# An antibody Fv against a Roadblock/LAMTOR2 domain

The starting design is an antibody Fv that sits with both chains against a Roadblock/LAMTOR2 domain-containing protein from Methanosarcinales. All structures and binding effects described here come from computer predictions, with nothing measured at the bench.

Target sequence: MANIQDSLSEILKELKNTGDIEASVISSNQGLVMVSDVPENVPEARLGAYTATIMGSAKTVMEEIQKNPPNMLIIRSPDAITIIMEAGKLAILSSLFRDEMNIGLVIVEMEKACRKISKILE

Starting design: VH: EVQLVESGGGLVQPGGSLRLSCAASGYTSKKVYDHWVRQAPGKGLEWIGGIYAKDQFTIFSPKFKGRFTISADTSKNTAYLQMNSLRAEDTAVYYCARDDVVEIKEYWGQGTLVTVSS VL: DIQMTQSPSSLSASVGDRVTITCRASSSGHIDNAHWYQQKPGKAPKLLIYSIDYLPSGVPSRFSGSRSGTDFTLTISSLQPEDFATYYCQQFFNTGTFGQGTKVEIK

Predicted complex (target, then binder):
């Protein structure tokens, strides 16, 4: 029987080669880190907390205007792109990359990863 | 199997300090969240805070930030709750709990009693 | 800070009864993160329902959870002798807040 933590970590390892992804974190909807693939000096627990807060706020915005909850957020800065995506009802996947030309590819691969994550957790 | 044992409780005077320990066995990952929860006699549960041991990242109820601090020693698989400026209303059983976020399991200790009185 | 208000504070019920406990959050943000705990006298709390309606391994199927707006509900479909306990809701989103508790007693 596969260890859940190892299975989730393998998903992040596979995802890392997509679009020059620099960091990925799987966290609970409550902001607690499950697994990560981040550079050594990156504070993964803090990142998990912040991404859950951002997603929770986005859900509130959409609920206030009587729309379905968001399943994906894109955050662009001059030197980086972060995509935050719901992975079923229990988890959030976030990934950091730089190249805007890769947004479409990263979205597709994150959607595949989120489906795998959801199947493992649920 | 994971087991948590709280220690360090006892009688302390108001204004005093006390450090509680939560020693874990059967679980050695640095990627754990350890939480402190208290319960005054005959009262409900109150979450104090938690720590992600790998990062030493702490999360706190606003009520306790400033008087209480949480730390962890991953080499000893132990979390700590440092309580300062204790008051009578801090009298409670203090529990530690370990959150296995991936498995959606929580492990709880038996609790340690802290009594703050003159 | 989110406050969680439980009702009722206590209830009396017989084995076989359907029991419903409600927990209201003070705001609508992050409302899909409410949990339920069971605590028996002299024991540590036990996670009963995770994230509104997920039953952790080993929790009997007679327990269920639901949400309507800011109201979270724990239901016990047919109360058993071992279910007489105090039940707490908790919202946890980066930080945590417990409700005041609901004591379920033998009628």
């Amino acid at each position: 029987m596969a260890n859940i933590q190892d299975s989730l970590s393998e998903i992040l390892k596979e995802l890392k080669n997509t679009g020059d992804i620099e960091a990925s974190v799987i966290s609970s909807n409550q902001g607690l880190v499950m697994v990560s693939d981040v550079p050594e000096n990156v504070p993964e627990a803090r990142l998990g907390a912040y991404t859950a807060t951002i997603m929770g706020s986005a859900k509130t915005v959409m609920e206030e205007i009587q729309k379905n909850p968001p399943n994906m957020l894109i955050i662009r800065s001059p030197d980086a792109i972060t995509i935050i995506m719901e992975a079923g009802k229990l988890a959030i996947l976030s990934s950091l990359f730089r190249d805007e030309m890769n947004i479409g590819l990263v979205i597709v691969e994150m959607e595949k990863a989120c489906r795998k994550i959801s199947k493992i957790l649920e | 199997e994971v087991q948590l044992v709280e220690s360090g409780g006892g009688l302390v005077q108001p204004g005093g300090s006390l450090r509680l320990s939560c020693a874990a066995s059967g679980y050695t990952s640095k990627k754990v969240y350890d939480h402190w929860v208290r319960q005054a006699p005959g009262k409900g549960l109150e979450w104090i805070g938690g720590i992600y041991a790998k990062d030493q990242f702490t999360i706190f109820s606003p009520k306790f930030k400033g008087r209480f601090t949480i730390s962890a020693d991953t080499s000893k698989n132990t979390a700590y709750l440092q309580m300062n400026s204790l008051r009578a209303e801090d009298t409670a059983v203090y529990y530690c709990a370990r959150d296995d976020v991936v498995e959606i399991k929580e492990y709880w200790g038996q609790g340690t009693l802290v009594t703050v009185s003159s | 800070d989110i406050q969680m208000t439980q009702s009722p504070s206590s209830l009396s019920a017989s084995v076989g009864d359907r029991v419903t406990i409600t927990c209201r959050a003070s705001s609508s943000g992050h409302i899909d993160n409410a949990h339920w705990y069971q605590q028996k006298p002299g024991k540590a709390p036990k996670l009963l329902i995770y994230s509104i309606d997920y039953l952790p391994s080993g929790v009997p199927s007679r327990f269920s959870g639901s949400r309507s707006g800011t109201d979270f509900t724990l239901t016990i479909s047919s109360l058993q002798p071992e279910d007489f306990a105090t039940y707490y809701c908790q919202q946890f989103f980066n930080t945590g807040t417990f409700g005041q508790g609901t004591k379920v007693e033998i009628k």

Numbering runs sequentially along each chain. The heavy chain covers the target's hydrophobic L32 and M34 and the start of a helix around E44 and A45. The light chain surrounds target Q30, leans on L90 and forms salt bridges with K89 and E63. Each mutant is compared with the baseline, the best design up to that point.

## The target's strand and flanking helices

What happens when heavy-chain K31R is combined with light-chain D32N?

The result is a predicted gain. In CDR-H1, K31 only grazes the target, whereas R31 lies along target V33 and V35, hydrogen bonds to S36 and forms a salt bridge with E44. Arginine's broad, charged tip suits such a combination of partners. In CDR-L1, N32 donates a hydrogen bond to the backbone of target G56, where aspartate had no steady contact.

Elsewhere, heavy-chain D99 meets target L32, while light-chain H30, N33 and Y50 each give up an interaction. Either mutation could be responsible for the gain, and both enter the baseline.

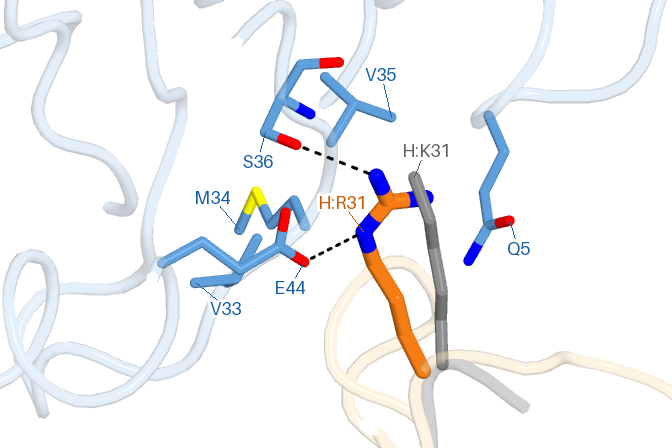
Heavy-chain K31R near target V33, V35, S36 and E44, with the old side chain gray, the new one orange and target residues blue. The close-ups each come from a single predicted structure, whose polar contacts are dashed; the text counts only contacts that most of the models share.

How does the design respond to heavy-chain F57W with light-chain F93L?

Predicted binding is essentially unchanged, so the baseline stands. In CDR-H2, tryptophan covers target A45, R46 and A49 just as phenylalanine does, suggesting that the larger ring finds nothing more to bury. In CDR-L3, leucine keeps the contact with target T53 and adds Q30 and A52, to no overall advantage.

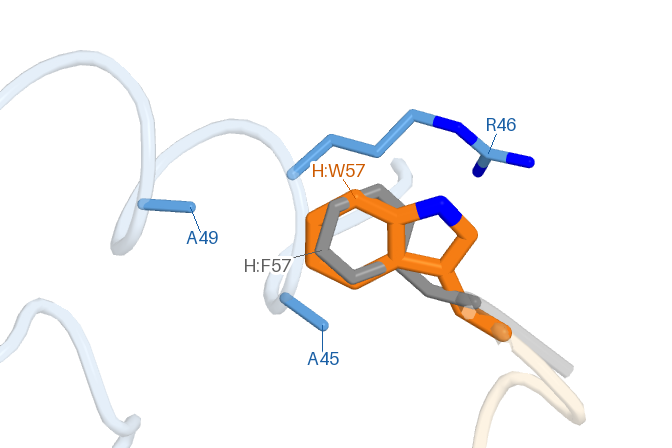
Heavy-chain F57W beside target A45, R46 and A49.

## Around target Q30, K89 and L90

What follows from light-chain S51N and F92Q?

They bring a predicted loss and are dropped. The small S51 in CDR-L2 hydrogen bonds to target N29, but the longer asparagine merely brushes that loop. In CDR-L3, glutamine still rests against target Q30, though without phenylalanine's flat, nonpolar face. Either difference could account for the decline.

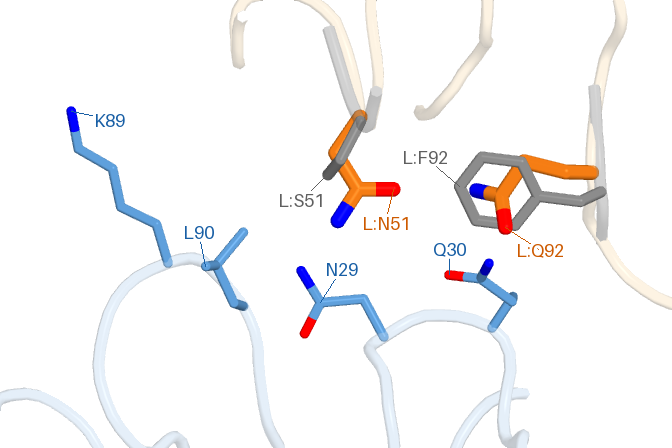
Light-chain S51N and F92Q near target N29, Q30, K89 and L90.

What about light-chain Y50N together with D53P?

Here the predicted loss is large, and neither is kept. Framework Y50 lies against target L90, which the shorter asparagine no longer does. Proline in CDR-L2 removes the salt bridge from D53 to target K89 and may also distort the loop. Losing hydrophobic cover and a charge pair at adjacent target residues plausibly explains the size of the effect.

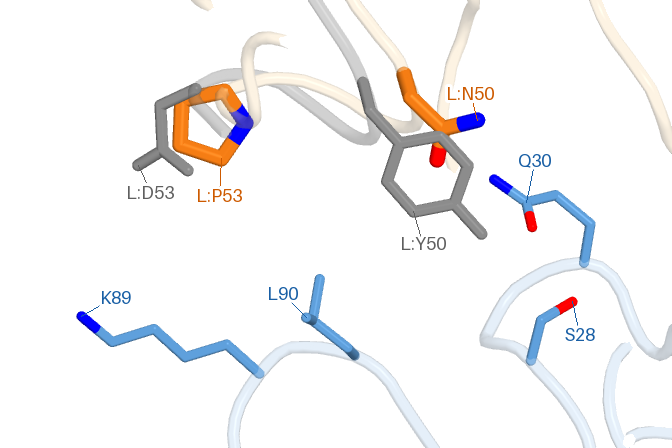
Light-chain Y50N and D53P near target Q30, K89 and L90.

## Target E44 and the M34 patch

How do heavy-chain K54P and V101T fare?

The pair produces a predicted loss and is set aside. K54 in CDR-H2 forms a salt bridge with target E44, while proline makes no lasting contact. In CDR-H3, threonine keeps valine's contact with target L32 and hydrogen bonds to the V33 backbone, but leaves M34. The new bond apparently cannot offset what the pair gives up.

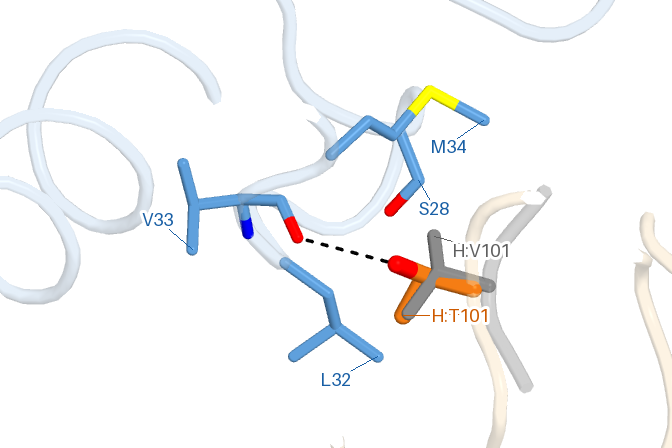
Heavy-chain V101T beside target L32, V33 and M34.

What if heavy-chain R31M and F57M are made together?

A predicted loss follows, leaving the baseline in place. M31 touches target Q5 and M34 but cannot reproduce arginine's bonds to S36 and E44. M57 retains target A45 and R46 but loses A49. The result fits a preference for a charged hydrogen-bond donor at the first position, a ring at the second, or both.

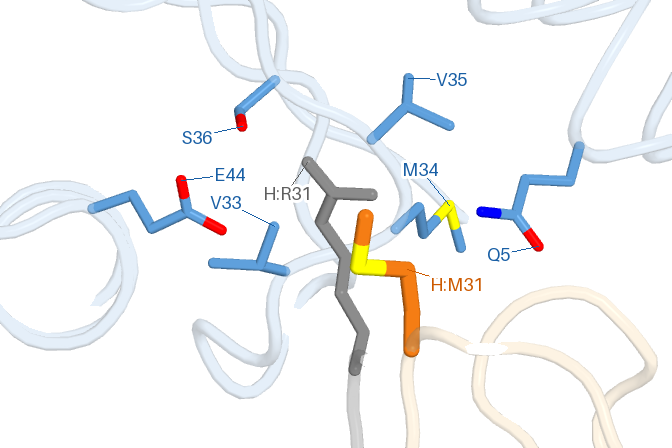
Heavy-chain R31M near target Q5, M34, S36 and E44.

Where do heavy-chain V101P and light-chain N32D leave the design?

Predicted binding stays level, and neither is adopted. Proline holds on to target L32 but loses M34. The restored D32 trades the bond to target G56 for a salt bridge with K59, close to the like charge of E86.

Unless the two mutations offset each other, asparagine is not essential here. Losing valine's contact with M34 also appears tolerable, which casts suspicion on K54P in the earlier pairing with V101T.

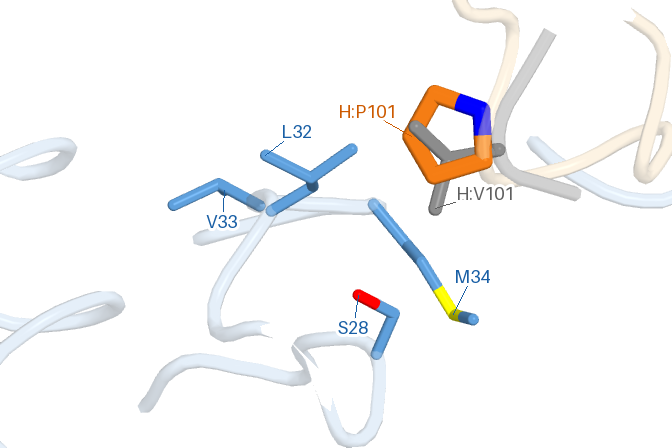
Heavy-chain V101P beside target L32, V33 and M34.

## The rim of the interface

What comes of heavy-chain E103Y with light-chain F93Y?

There is no clear predicted change, so the baseline remains. In CDR-H3, Y103 settles against target I4, which glutamate hardly reaches. Light-chain Y93 shifts from target T53 to A52 and G56. Meanwhile, the salt bridge from light-chain D53 to target K89 disappears, so that bridge may be dispensable when other contacts compensate.

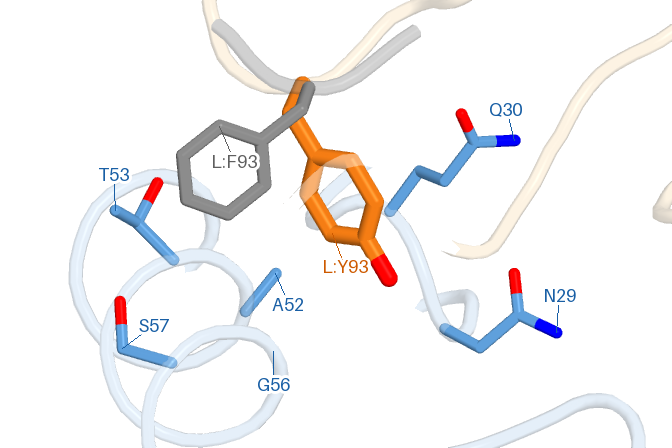
Light-chain F93Y near target A52, T53 and G56.

How does heavy-chain D55G with light-chain Y54F compare?

This mutant shows a large predicted loss and is discarded. D55 in CDR-H2 hydrogen bonds to the backbone of target A45 at the start of a helix, where exposed amide groups welcome a carboxylate. Glycine offers no such group and may loosen the loop.

In CDR-L2, phenylalanine preserves tyrosine's contact with target L90, making D55G the likelier cause. Heavy-chain D99 and light-chain N32 also lose their contacts with the target.

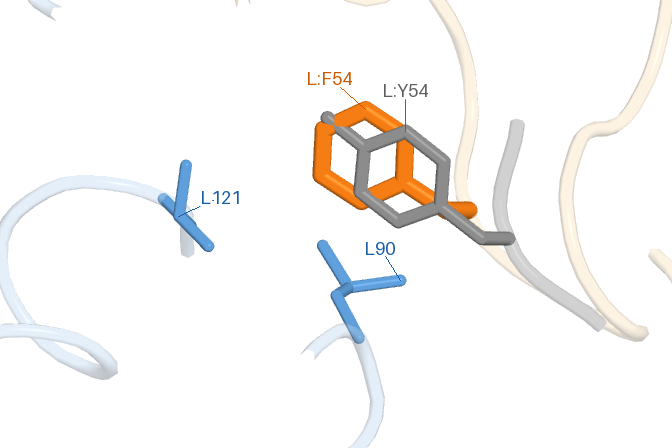
Light-chain Y54F with target L90 and L121.

And heavy-chain S29Q with light-chain Y54V?

The prediction is about even, and neither carries forward. In CDR-H1, Q29 hydrogen bonds to target Q5, which serine only skims. Valine still meets target L90, suggesting that light-chain position 54 needs neither a ring nor a hydroxyl. That strengthens the case against D55G, without isolating it.

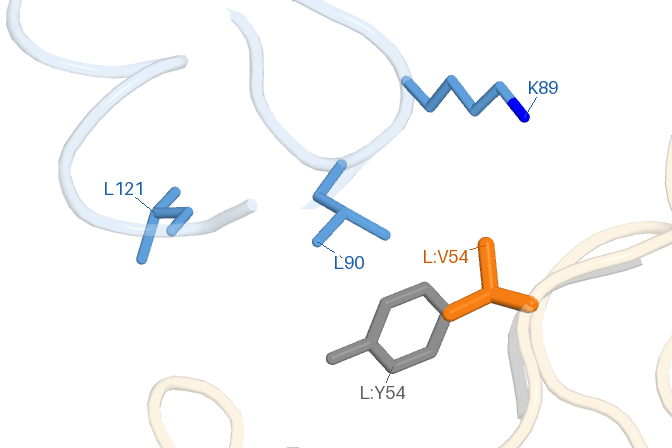
Light-chain Y54V near target K89, L90 and L121.

## The helix start and the CDR3 loops

What is the effect of heavy-chain D55E and I104F?

Together they give a predicted gain. The longer E55 rests against target P43 and hydrogen bonds to the backbone of both E44 and A45, despite the nearby negative charge of E44.

In CDR-H3, I104 has no steady contact, but phenylalanine reaches target M34, L90 and L121, a hydrophobic cluster well suited to a ring. Light-chain Y50 also gains a bond to target N29. Both mutations join the baseline, with their separate contributions unknown.

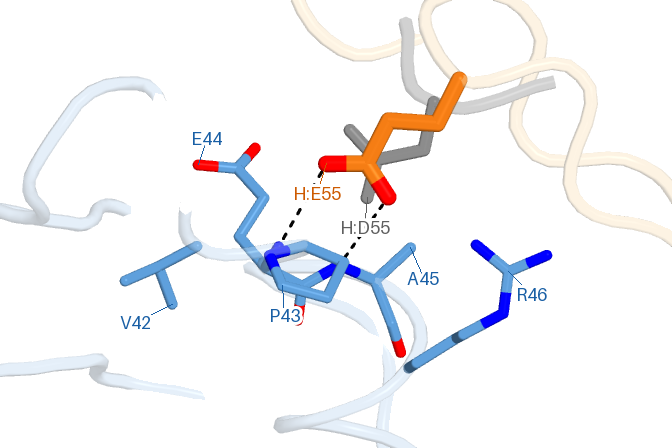
Heavy-chain D55E beside target P43, E44 and A45.

What happens with heavy-chain F104V and light-chain N94D?

The outcome is a predicted loss, and the baseline is retained. Valine leaves target M34 and L121 and scarcely reaches L90. In CDR-L3, aspartate loses only asparagine's faint contact with target T53. The missing ring is the more probable cause, since isoleucine also falls short of this cluster, though the added charge could contribute.

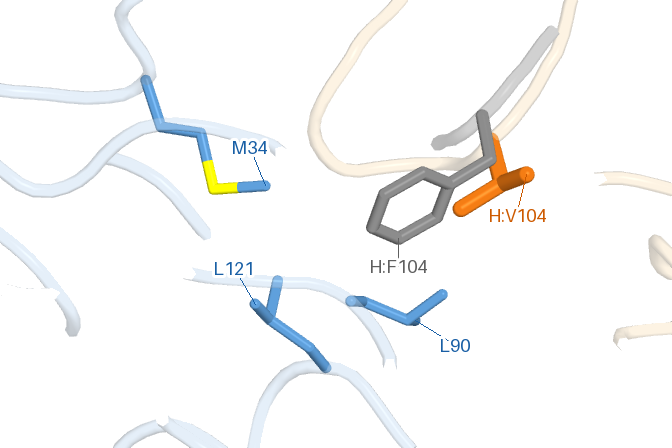
Heavy-chain F104V near target M34, L90 and L121.

How about heavy-chain S29Y with light-chain G96R?

This mutant makes a predicted gain and becomes the baseline. Neither serine nor tyrosine at heavy-chain position 29 steadily touches the target. In CDR-L3, R96 only brushes target Q30, where glycine had no stable contact. These contacts do not explain the gain.

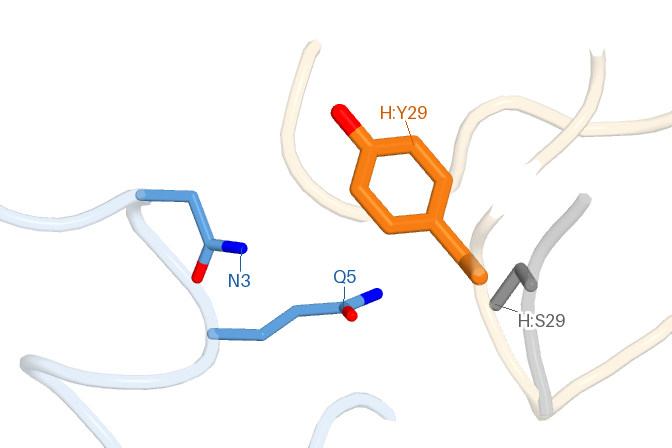
Heavy-chain S29Y with target N3 and Q5.

What results from light-chain Y50P and F92L?

The combination gives a predicted loss and is not kept. Proline forfeits tyrosine's hydrogen bond to target N29 and its contact with L90, while leucine still meets Q30. Nearby contacts rearrange, and heavy-chain F104 loses target L121. Both mutants that replace Y50 fare worse, which points to the tyrosine, but the same is true of F92.

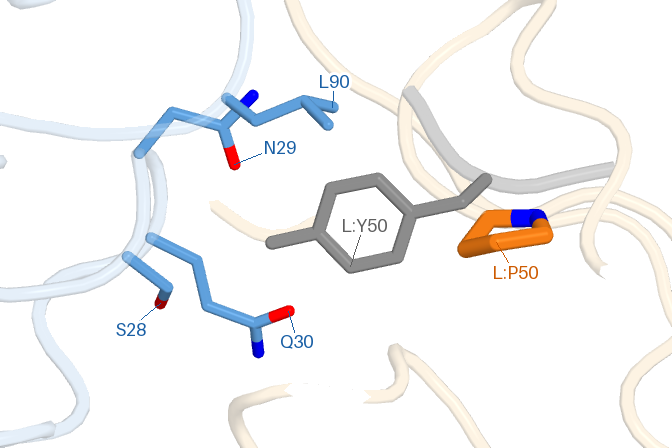
Light-chain Y50P near target N29, Q30 and L90.

## The resulting design

The best design carries heavy-chain S29Y, K31R, D55E and I104F with light-chain D32N and G96R. It shows a large predicted gain over the start, and its interface is modelled with confidence.

Final design: VH: EVQLVESGGGLVQPGGSLRLSCAASGYTYKRVYDHWVRQAPGKGLEWIGGIYAKEQFTIFSPKFKGRFTISADTSKNTAYLQMNSLRAEDTAVYYCARDDVVEFKEYWGQGTLVTVSS VL: DIQMTQSPSSLSASVGDRVTITCRASSSGHINNAHWYQQKPGKAPKLLIYSIDYLPSGVPSRFSGSRSGTDFTLTISSLQPEDFATYYCQQFFNTRTFGQGTKVEIK

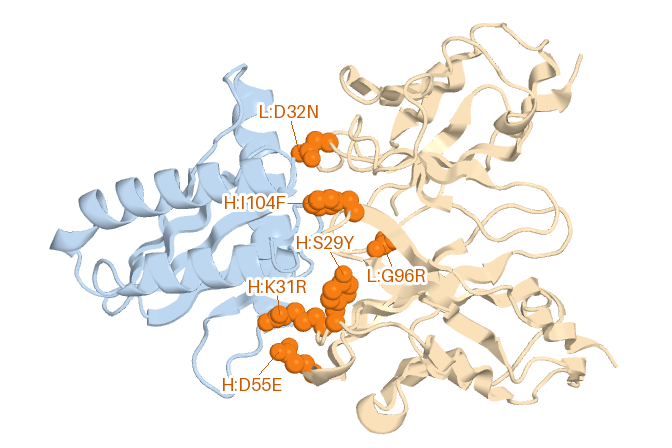
The whole final complex, with the target pale blue, the binder pale orange and side chains that differ from the start as orange spheres.

## What this target wants from a binder

Because the mutations come in pairs, preferences at single positions remain inferences. On the heavy chain, the predictions favor arginine at 31 for target S36 and E44, a carboxylate at 55 for the helix start, and an aromatic ring at 57 over A45, R46 and A49. They also favor phenylalanine at 104 for target M34, L90 and L121, with Y33, V101 and V102 covering the neighboring hydrophobic surface.

On the light chain, they favor Y50 and a small hydroxyl at 51 for target N29, F92 against Q30, and retaining D53 opposite K89. Positions 54 and 93 appear to accept several hydrophobic side chains. Heavy-chain Y29 and light-chain R96 are favored together, for no evident reason.

The predictions argue against glycine at heavy-chain 55, a small side chain at heavy-chain 104, and proline in place of heavy-chain K54 or light-chain Y50 or D53. Extra contacts at the rim, with target I4 or Q5, bring no clear predicted benefit.